Engineer: The target is the lactose/cellobiose-specific IIA subunit of a Bacillales phosphotransferase system.

Target sequence: MPFFFPQVGEKEWVQLKAISNYTYLVTRTARQIREKKRRGDGMEYVEKIMTLIANSGEARSKAMEAIQVAKTNDFIAAKKMLQEASDVLRMAHKIQTGLIQEEAGGSKQEITILMIHAQDHLMNAMTVKDLAAEFIELYEVNKK

Starting binder: SAVQDDLAEQLAKDYLAGYKRLNPGISPEEAKRVYEEQAEAFKSAFKNEDFEALVALIFNMPP

Co-folded model of the target and the binder:
């Protein structure tokens, strides 16, 4: 089923401007990846970034599901799922640390917007995991 | 490669999870189609070393 956009006017102008800025960011970021001279392999860099994002998303999903499991009073399963989320986050953090050390190894560090975006996913997943731990404890304390 | 295919599928699952958060009423059929479209997009971009496509796909991932 087709999507209908807002009426032509101020909203459409804002959408067109956003698309132009988006294309610029994508093109600049792709150029930066191609210019990763330290390894000579921009694809390996992108794969590490995407693995960082994917592991962060998996951990976030597991943490949220752990809260749902705790609602059913299965605290053993909920805590196991939360531990799994923590293990995935530890692996993701290790990738992030490696990427930072590689980018800092030259005389001039160049951070991509892609790396910044990946770090946002990681930090959000860590926060969700920490809050999920508190929710599981809250449900457990309130159980009769 | 098999590693890239597994990564593409994992990213598509993450995309779908975020998509469902923004669109909670979607049908299972639409969810399957969204997943398959994203997985294929990532696989194609990896295979072609299409950095513009890879960057765009990452930027379009729902929170």
């Amino acid at each position: 089923m087709p999507f209908f956009f807002p009426q032509v006017g101020e909203k459409e102008w804002v959408q067109l401007k956003a698309i132009s800025n988006y294309t610029y960011l994508v093109t600049r970021t792709a150029r930066q990846i191609r210019e990763k001279k330290r390894r000579g392999d921009g694809m390996e860099y992108v794969e590490k970034i995407m693995t960082l994002i994917a592991n962060s998303g998996e951990a976030r999903s597991k943490a949220m599901e752990a809260i749902q499991v705790a609602k059913t009073n299965d605290f053993i399963a909920a805590k196991k799922m939360l531990q799994e989320a923590s293990d995935v986050l530890r692996m993701a953090h290790k990738i992030q640390t490696g990427l930072i050390q590689e980018e800092a190894g030259g005389s001039k560090q160049e951070i991509t917007i892609l790396m910044i975006h990946a770090q946002d996913h990681l930090m959000n997943a860590m926060t969700v995991k920490d809050l999920a731990a508190e929710f599981i404890e809250l449900y457990e304390v309130n159980k009769k | 490669s098999a590693v890239q295919d597994d990564l593409a599928e994992q990213l598509a699952k993450d995309y779908l999870a975020g998509y469902k958060r923004l669109n909670p009423g979607i049908s299972p059929e639409e969810a399957k189609r969204v997943y398959e479209e994203q997985a294929e997009a990532f696989k194609s971009a990896f295979k072609n070393e299409d950095f513009e496509a890879l960057v765009a796909l990452i930027f379009n991932m729902p929170p």

Analyst: All structures and binding effects here are computed predictions, not laboratory measurements.

Engineer: Imagine the starting binder with Phe42Leu and Phe46Thr, both in helix 2. How does its affinity compare?

Analyst: Predicted affinity is much higher, and this becomes the baseline. Both phenylalanines lie against the target's Met50. Their replacements leave it, though Thr46 keeps contact with the target's Met43. Shedding bulk may let the binder settle better, but neither substitution can be credited alone.

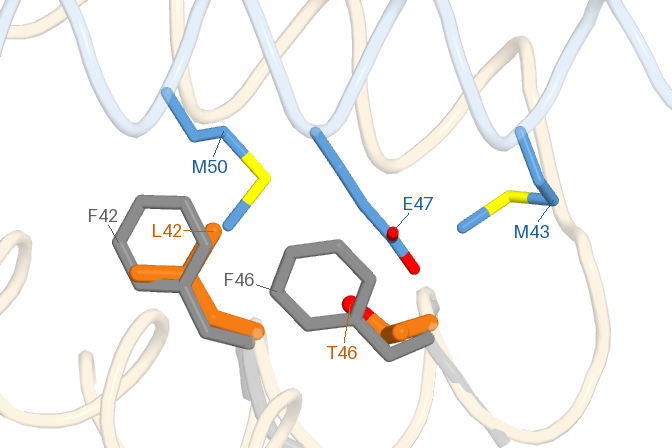
Phe42Leu and Phe46Thr near the target's Met43 and Met50, with old side chains gray, new ones orange and target residues blue. The close-ups each come from a single predicted structure, whose polar contacts are dashed; the discussion ignores those that don't recur across predictions.

Engineer: Should I expect Leu54Ile, in helix 3, to change binding?

Analyst: Predicted binding stays about the same, so the baseline stands. Leucine touches the target's Met43 and Val46, isoleucine only Val46. A similar hydrophobic side chain apparently suffices.

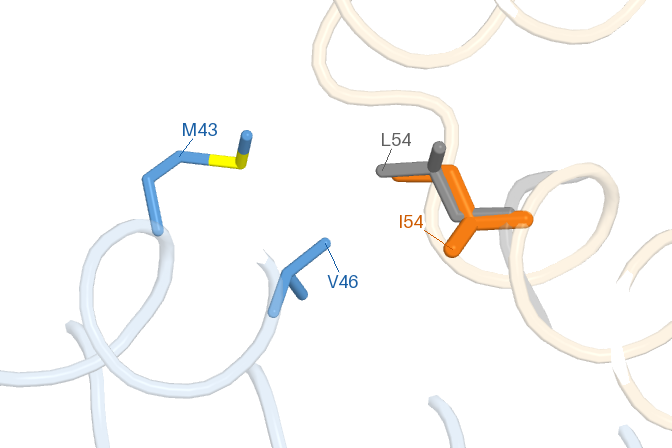
Leu54Ile beside the target's Met43 and Val46.

Engineer: Do Gln4Glu in helix 1 and Glu49Asn in a loop damage binding?

Analyst: They do in the prediction, so both are dropped. Gln4 hydrogen-bonds to the target's Glu47, whereas glutamate loses that bond and brings like charges together, a plausible cause. Position 49 touches the target's Met43 either way.

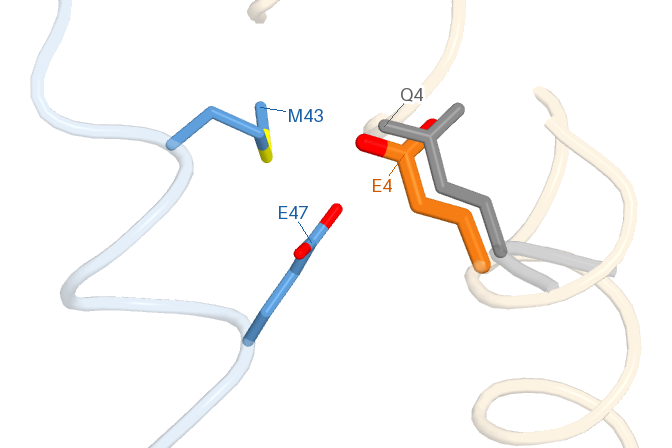
Gln4Glu near the target's Met43 and Glu47.

Engineer: Say we introduce Gln10Arg in helix 1 and Ala56Ser in helix 3. Gain, loss or no real change?

Analyst: A predicted gain, giving a new baseline. Arg10 keeps glutamine's contact with the target's Ala54, adding a hydrogen bond to its Asn55 and a salt bridge to its Glu58. Ser56 hydrogen-bonds to the target's Tyr22, which alanine only grazes. Either substitution could be responsible.

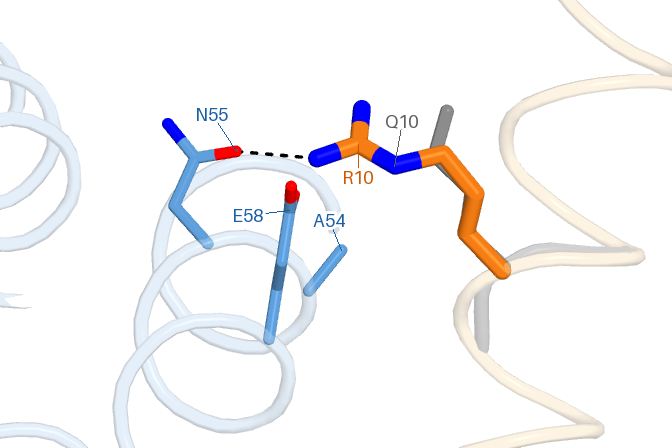
Gln10Arg with the target's Ala54, Asn55 and Glu58.

Engineer: What happens to affinity with Leu11Lys in helix 1 and Phe59Met in helix 3?

Analyst: Predicted affinity falls, and the baseline stays. Leu11 rests on the target's Met50 and Ala54; lysine brings a charge against its hydrophobic Met50 and Ile53. Met59 loses phenylalanine's contact with the target's Tyr22 and backbone hydrogen bond to its His117. Both changes could cost something.

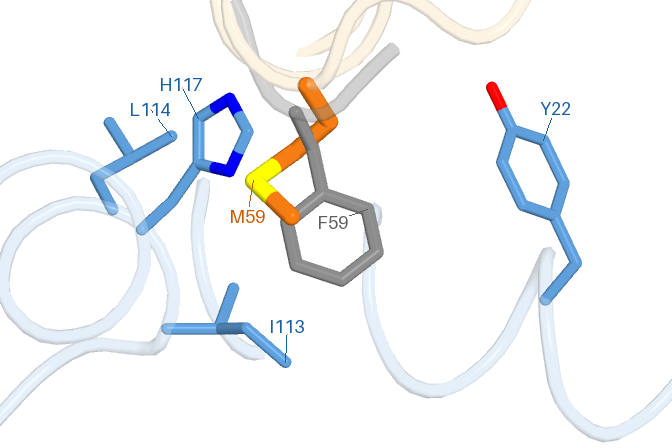
Phe59Met among the target's Tyr22, Ile113, Leu114 and His117.

Engineer: How would a design differing only by Phe59Tyr compare?

Analyst: Modelled affinity is comparable, and phenylalanine stays. Tyrosine keeps contact with the target's Ile113 but loses Tyr22 and His117. The contacts don't explain why that costs so little.

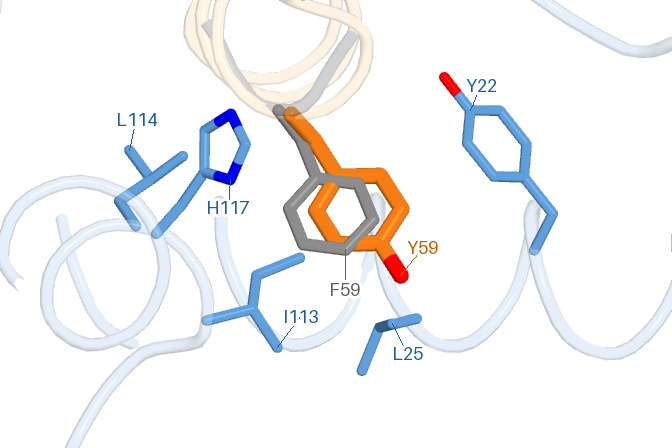
Phe59Tyr near the target's Tyr22, Ile113 and His117.

Engineer: Do Phe51Tyr in helix 3 and Met61Gln in the final loop leave binding intact?

Analyst: They are predicted to, and neither is adopted. Tyr51 keeps phenylalanine's contacts, including the target's Ala30, Ile33 and Val46, while reaching its Lys37 and hydrogen-bonding to its Met43 backbone. Gln61 trades contact with the target's Ile53 for a backbone hydrogen bond to its His121. The additions bring no net benefit.

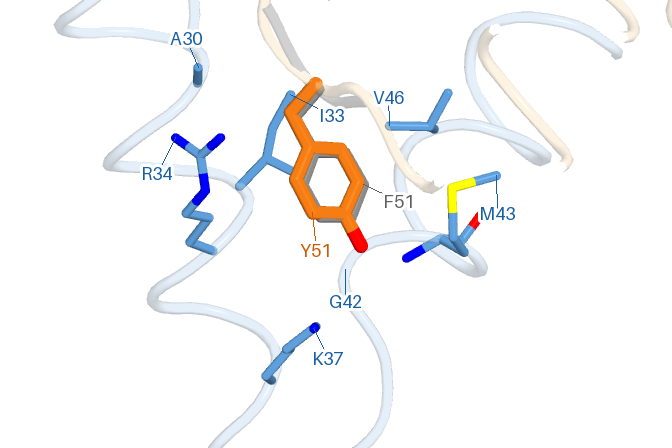
Phe51Tyr among the target's Ala30, Ile33, Lys37, Met43 and Val46.

Engineer: Assess whether Leu11Met with Val55Glu, in helix 3, harms binding.

Analyst: Predicted binding suffers badly, so both are discarded. Met11 keeps leucine's contacts. Val55 sits against the target's Val26, Thr29 and Leu114, where glutamate finds hydrogen bonds to Thr29 and the Ala30 backbone. These probably cannot repay burying a charge, and the binder's Phe51 also loses contacts.

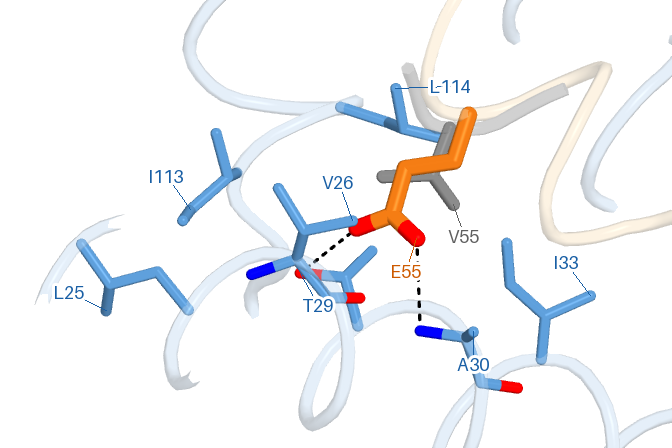
Val55Glu with the target's Val26, Thr29, Ala30 and Leu114.

Engineer: And with Val55Phe alone, is there a gain, a loss or neither?

Analyst: A predicted loss, so valine stays. The ring additionally reaches the target's Tyr22, Leu25 and Ile113, but the binder's neighboring Leu54 comes away from the target's Met43 and Val46. The site seems to suit a compact hydrophobic residue.

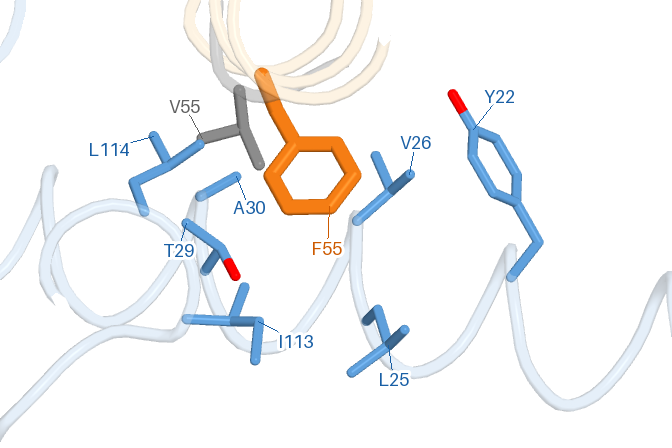
Val55Phe among the target's Tyr22, Leu25, Val26 and Ile113.

Engineer: Describe the effect of Arg21Trp, in helix 1.

Analyst: Computed affinity drops, and arginine is retained. Arg21 lies against the target's Arg60 despite their like charges. Tryptophan removes that repulsion but makes no lasting contact, and the binder's Pro63 loses its backbone hydrogen bond to Arg60. The lost contacts may outweigh the relief.

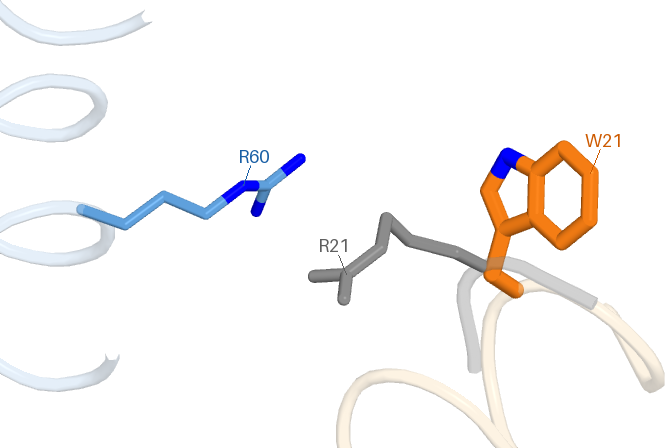
Arg21Trp near the target's Arg60.

Engineer: Imagine Phe51Ile together with Glu52Gln, also in helix 3. Where does affinity land?

Analyst: Far lower in the prediction, so the baseline holds. No reliable binding arrangement emerges, leaving the new contacts unknown. The pair removes the ring spanning the target's Ala30, Ile33 and Val46, and the charge behind Glu52's salt bridge to the target's Arg34. Either could matter.

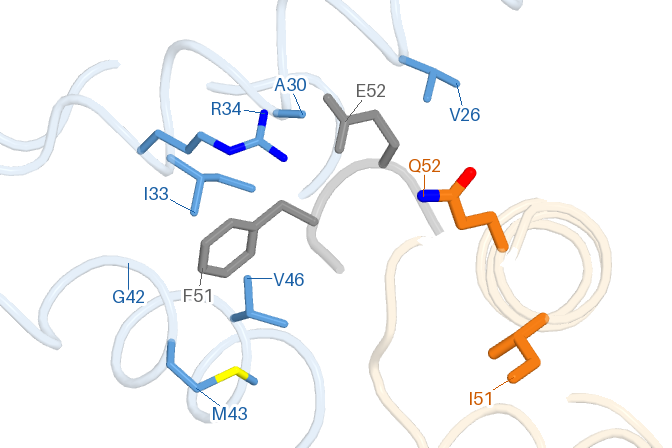
Phe51Ile and Glu52Gln overlaid on the baseline's pose, near the target's Ile33, Arg34 and Val46.

Engineer: Should I expect Leu54Ser and Asn60Glu, both in helix 3, to alter binding?

Analyst: Yes, predicted binding is much worse, and neither is kept. The binder's placement becomes uncertain. Serine is probably too small and polar to cover the target's Met43 and Val46 as leucine does, while glutamate replaces a hydrogen-bonding partner of the target's Tyr22.

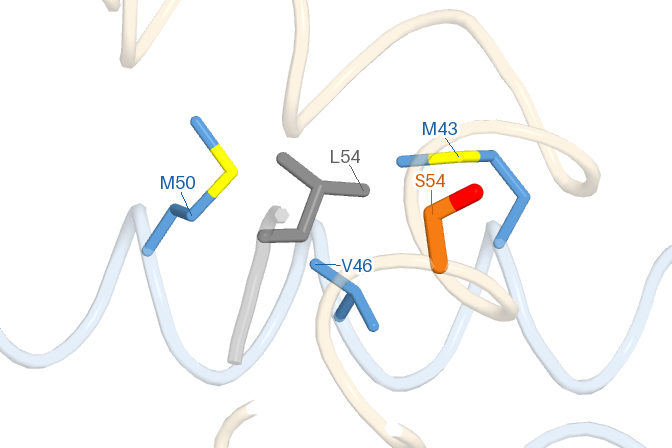
Leu54Ser overlaid on the baseline's pose, beside the target's Met43, Val46 and Met50.

Engineer: Is Gln4Met with Ile58Glu, in helix 3, damaging?

Analyst: Severely, by prediction, so the baseline stands. Met4 touches the target's Glu47 and Met50 but gives up glutamine's hydrogen bond. Glu58 on the binder keeps isoleucine's backbone bond to the target's His117, yet loses Met50 and puts a charge against the target's Leu114, a likely penalty.

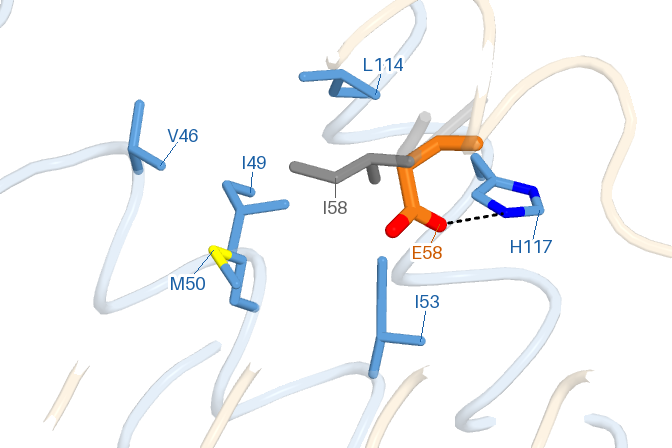
Ile58Glu near the target's Met50, Leu114 and His117.

Engineer: Say we make Ile58Phe and Phe59Trp. Which way does binding go?

Analyst: Toward a predicted loss, and both are left out. Phe58 adds the target's Val46 and Ile49 to isoleucine's contacts, and Trp59 keeps phenylalanine's. However, the binder's Met61 loses its backbone bond to the target's His117. Two larger neighbors may crowd the interface.

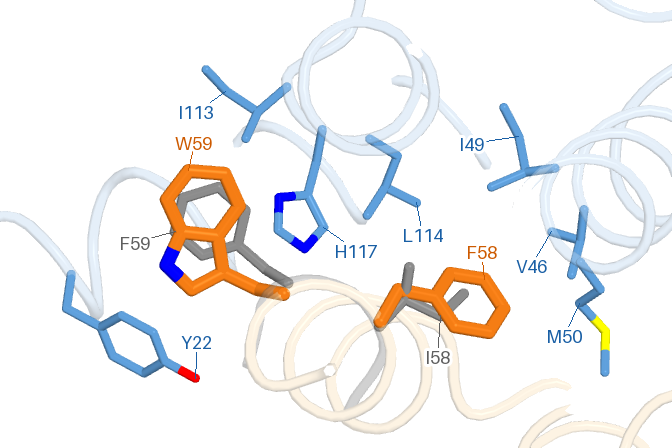
Ile58Phe and Phe59Trp among the target's Tyr22, Val46, Ile49 and His117.

Engineer: How does affinity respond to Met61Asn?

Analyst: Predicted affinity rises, making this the baseline. Asparagine gives up methionine's contact with the target's Ile53, but rests against its His121 and forms backbone hydrogen bonds to both His117 and His121. The binder's Pro63 also settles onto the target's Asp120 and His121. Glutamine makes the same bonds in a design with no gain, so a shorter side chain may be what helps.

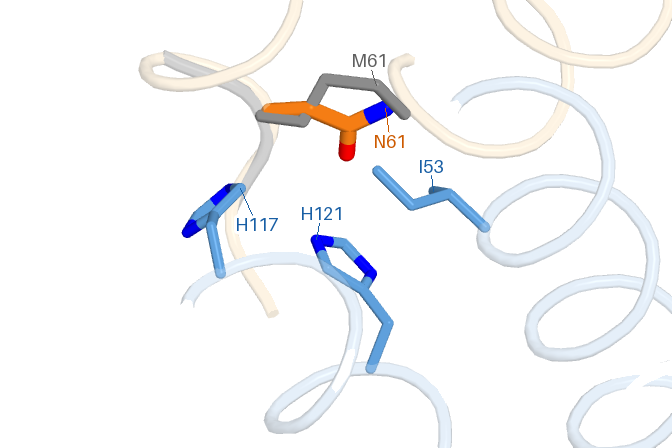
Met61Asn with the target's Ile53, His117 and His121.

Engineer: Picture a design with Leu11Ser and Ser56Gly. How does it compare?

Analyst: Its predicted affinity is far lower, and it is set aside. No dependable pose is found. Serine likely cannot replace leucine against the target's Met50, Ile53 and Ala54. Glycine removes the hydroxyl that bonds to the target's Tyr22 and may loosen helix 3.

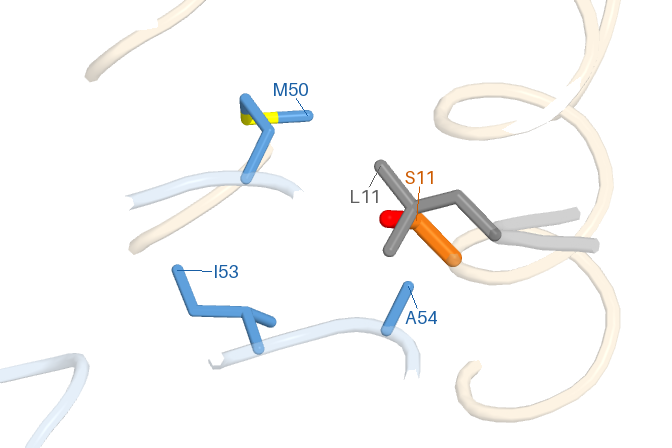
Leu11Ser near the target's Met50, Ile53 and Ala54.

Engineer: Would Phe51Met and Leu54Glu preserve binding or change it?

Analyst: They are expected to weaken it greatly, so the baseline remains. The modelled placement is unreliable. Both original residues cover the target's Met43 and Val46, and a flexible chain plus a charge probably suits that hydrophobic patch poorly.

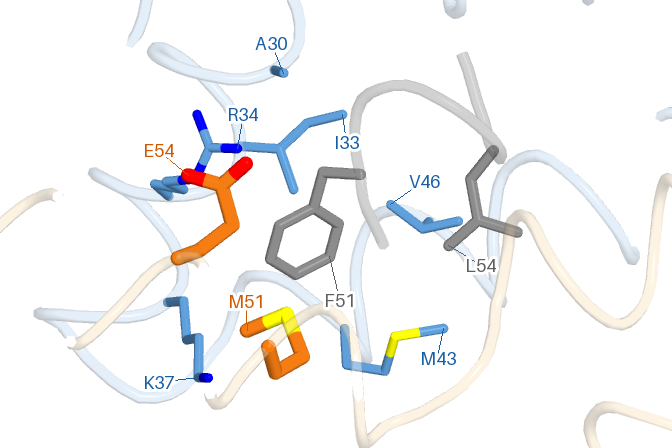
Phe51Met and Leu54Glu overlaid on the baseline's pose, near the target's Ile33, Met43 and Val46.

Engineer: Does Asn61Thr hurt binding?

Analyst: No, predicted binding is stable, and asparagine stays. Threonine keeps both backbone bonds, to the target's His117 and His121, and still leans on His121. That fits a preference for short polar residues here.

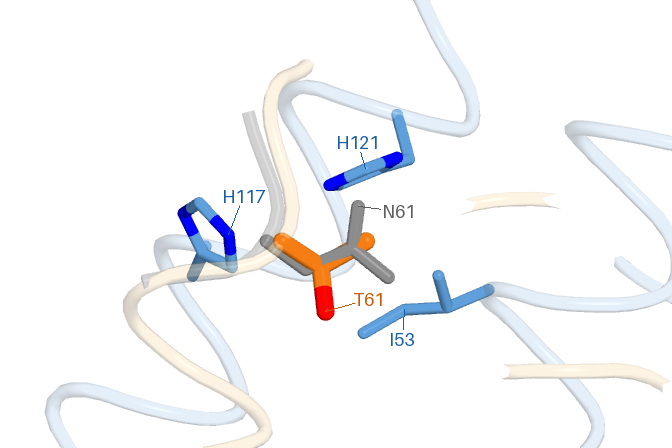
Asn61Thr beside the target's His117 and His121.

Engineer: Say we add Asp14Ile and Arg21Lys in helix 1. Gain, loss or neither?

Analyst: No real change is predicted, so neither is carried forward. Ile14 rests on the target's Gly57, which aspartate only brushes. Lys21 loses arginine's packing against the target's Arg60 while keeping a positive charge nearby. Any effects are small or cancel.

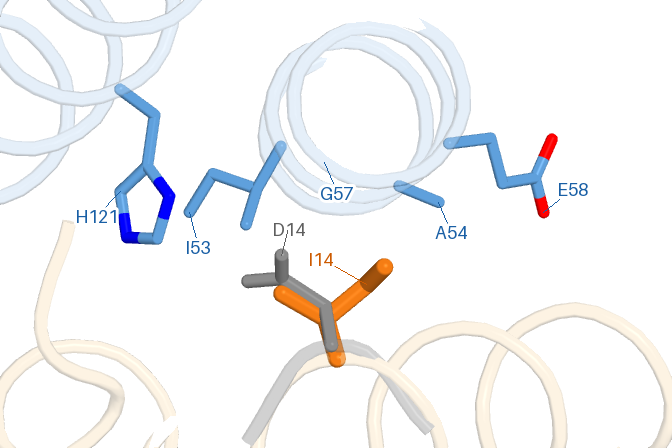
Asp14Ile near the target's Ile53, Gly57 and His121.

Engineer: Which design is best overall?

Analyst: The one carrying Gln10Arg, Phe42Leu, Phe46Thr, Ala56Ser and Met61Asn. It is predicted to bind far better than the starting binder, with a confidently modelled interface.

Final sequence: SAVQDDLAERLAKDYLAGYKRLNPGISPEEAKRVYEEQAEALKSATKNEDFEALVSLIFNNPP

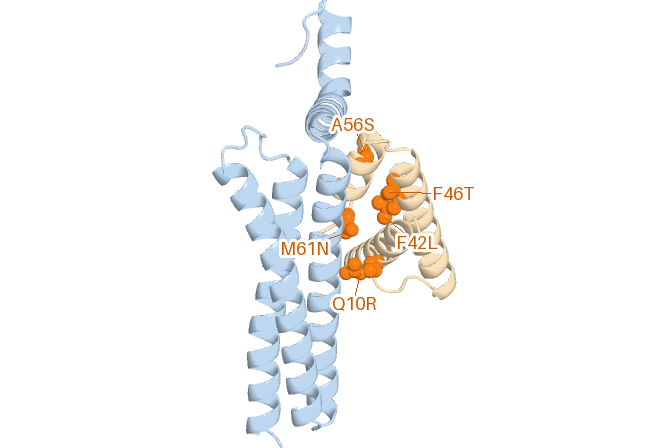
The final complex, with the target pale blue, the binder pale orange and side chains that differ from the start as orange spheres.

Engineer: What does this target want from a binder?

Analyst: The predictions favor a hydrophobic core on the binder: aromatic rings at 51 and 59, leucine or isoleucine at 54, valine at 55, isoleucine at 58 and leucine at 11. These cover the target's surface around Val26, Ile33, Val46, Met50 and Leu114.

Around that core, they favor Gln4 facing the target's Glu47, Arg10 facing its Glu58, Glu52 facing its Arg34 and Ser56 facing its Tyr22. They also favor a short polar residue at 61, a positive one at 21, and reduced bulk across 42 and 46.

They argue against charged or small polar residues in the core, a negative charge at 4, and extra bulk at 55 or across 58 and 59, even when it adds contacts. Many of these preferences come from paired substitutions, so their individual contributions remain uncertain.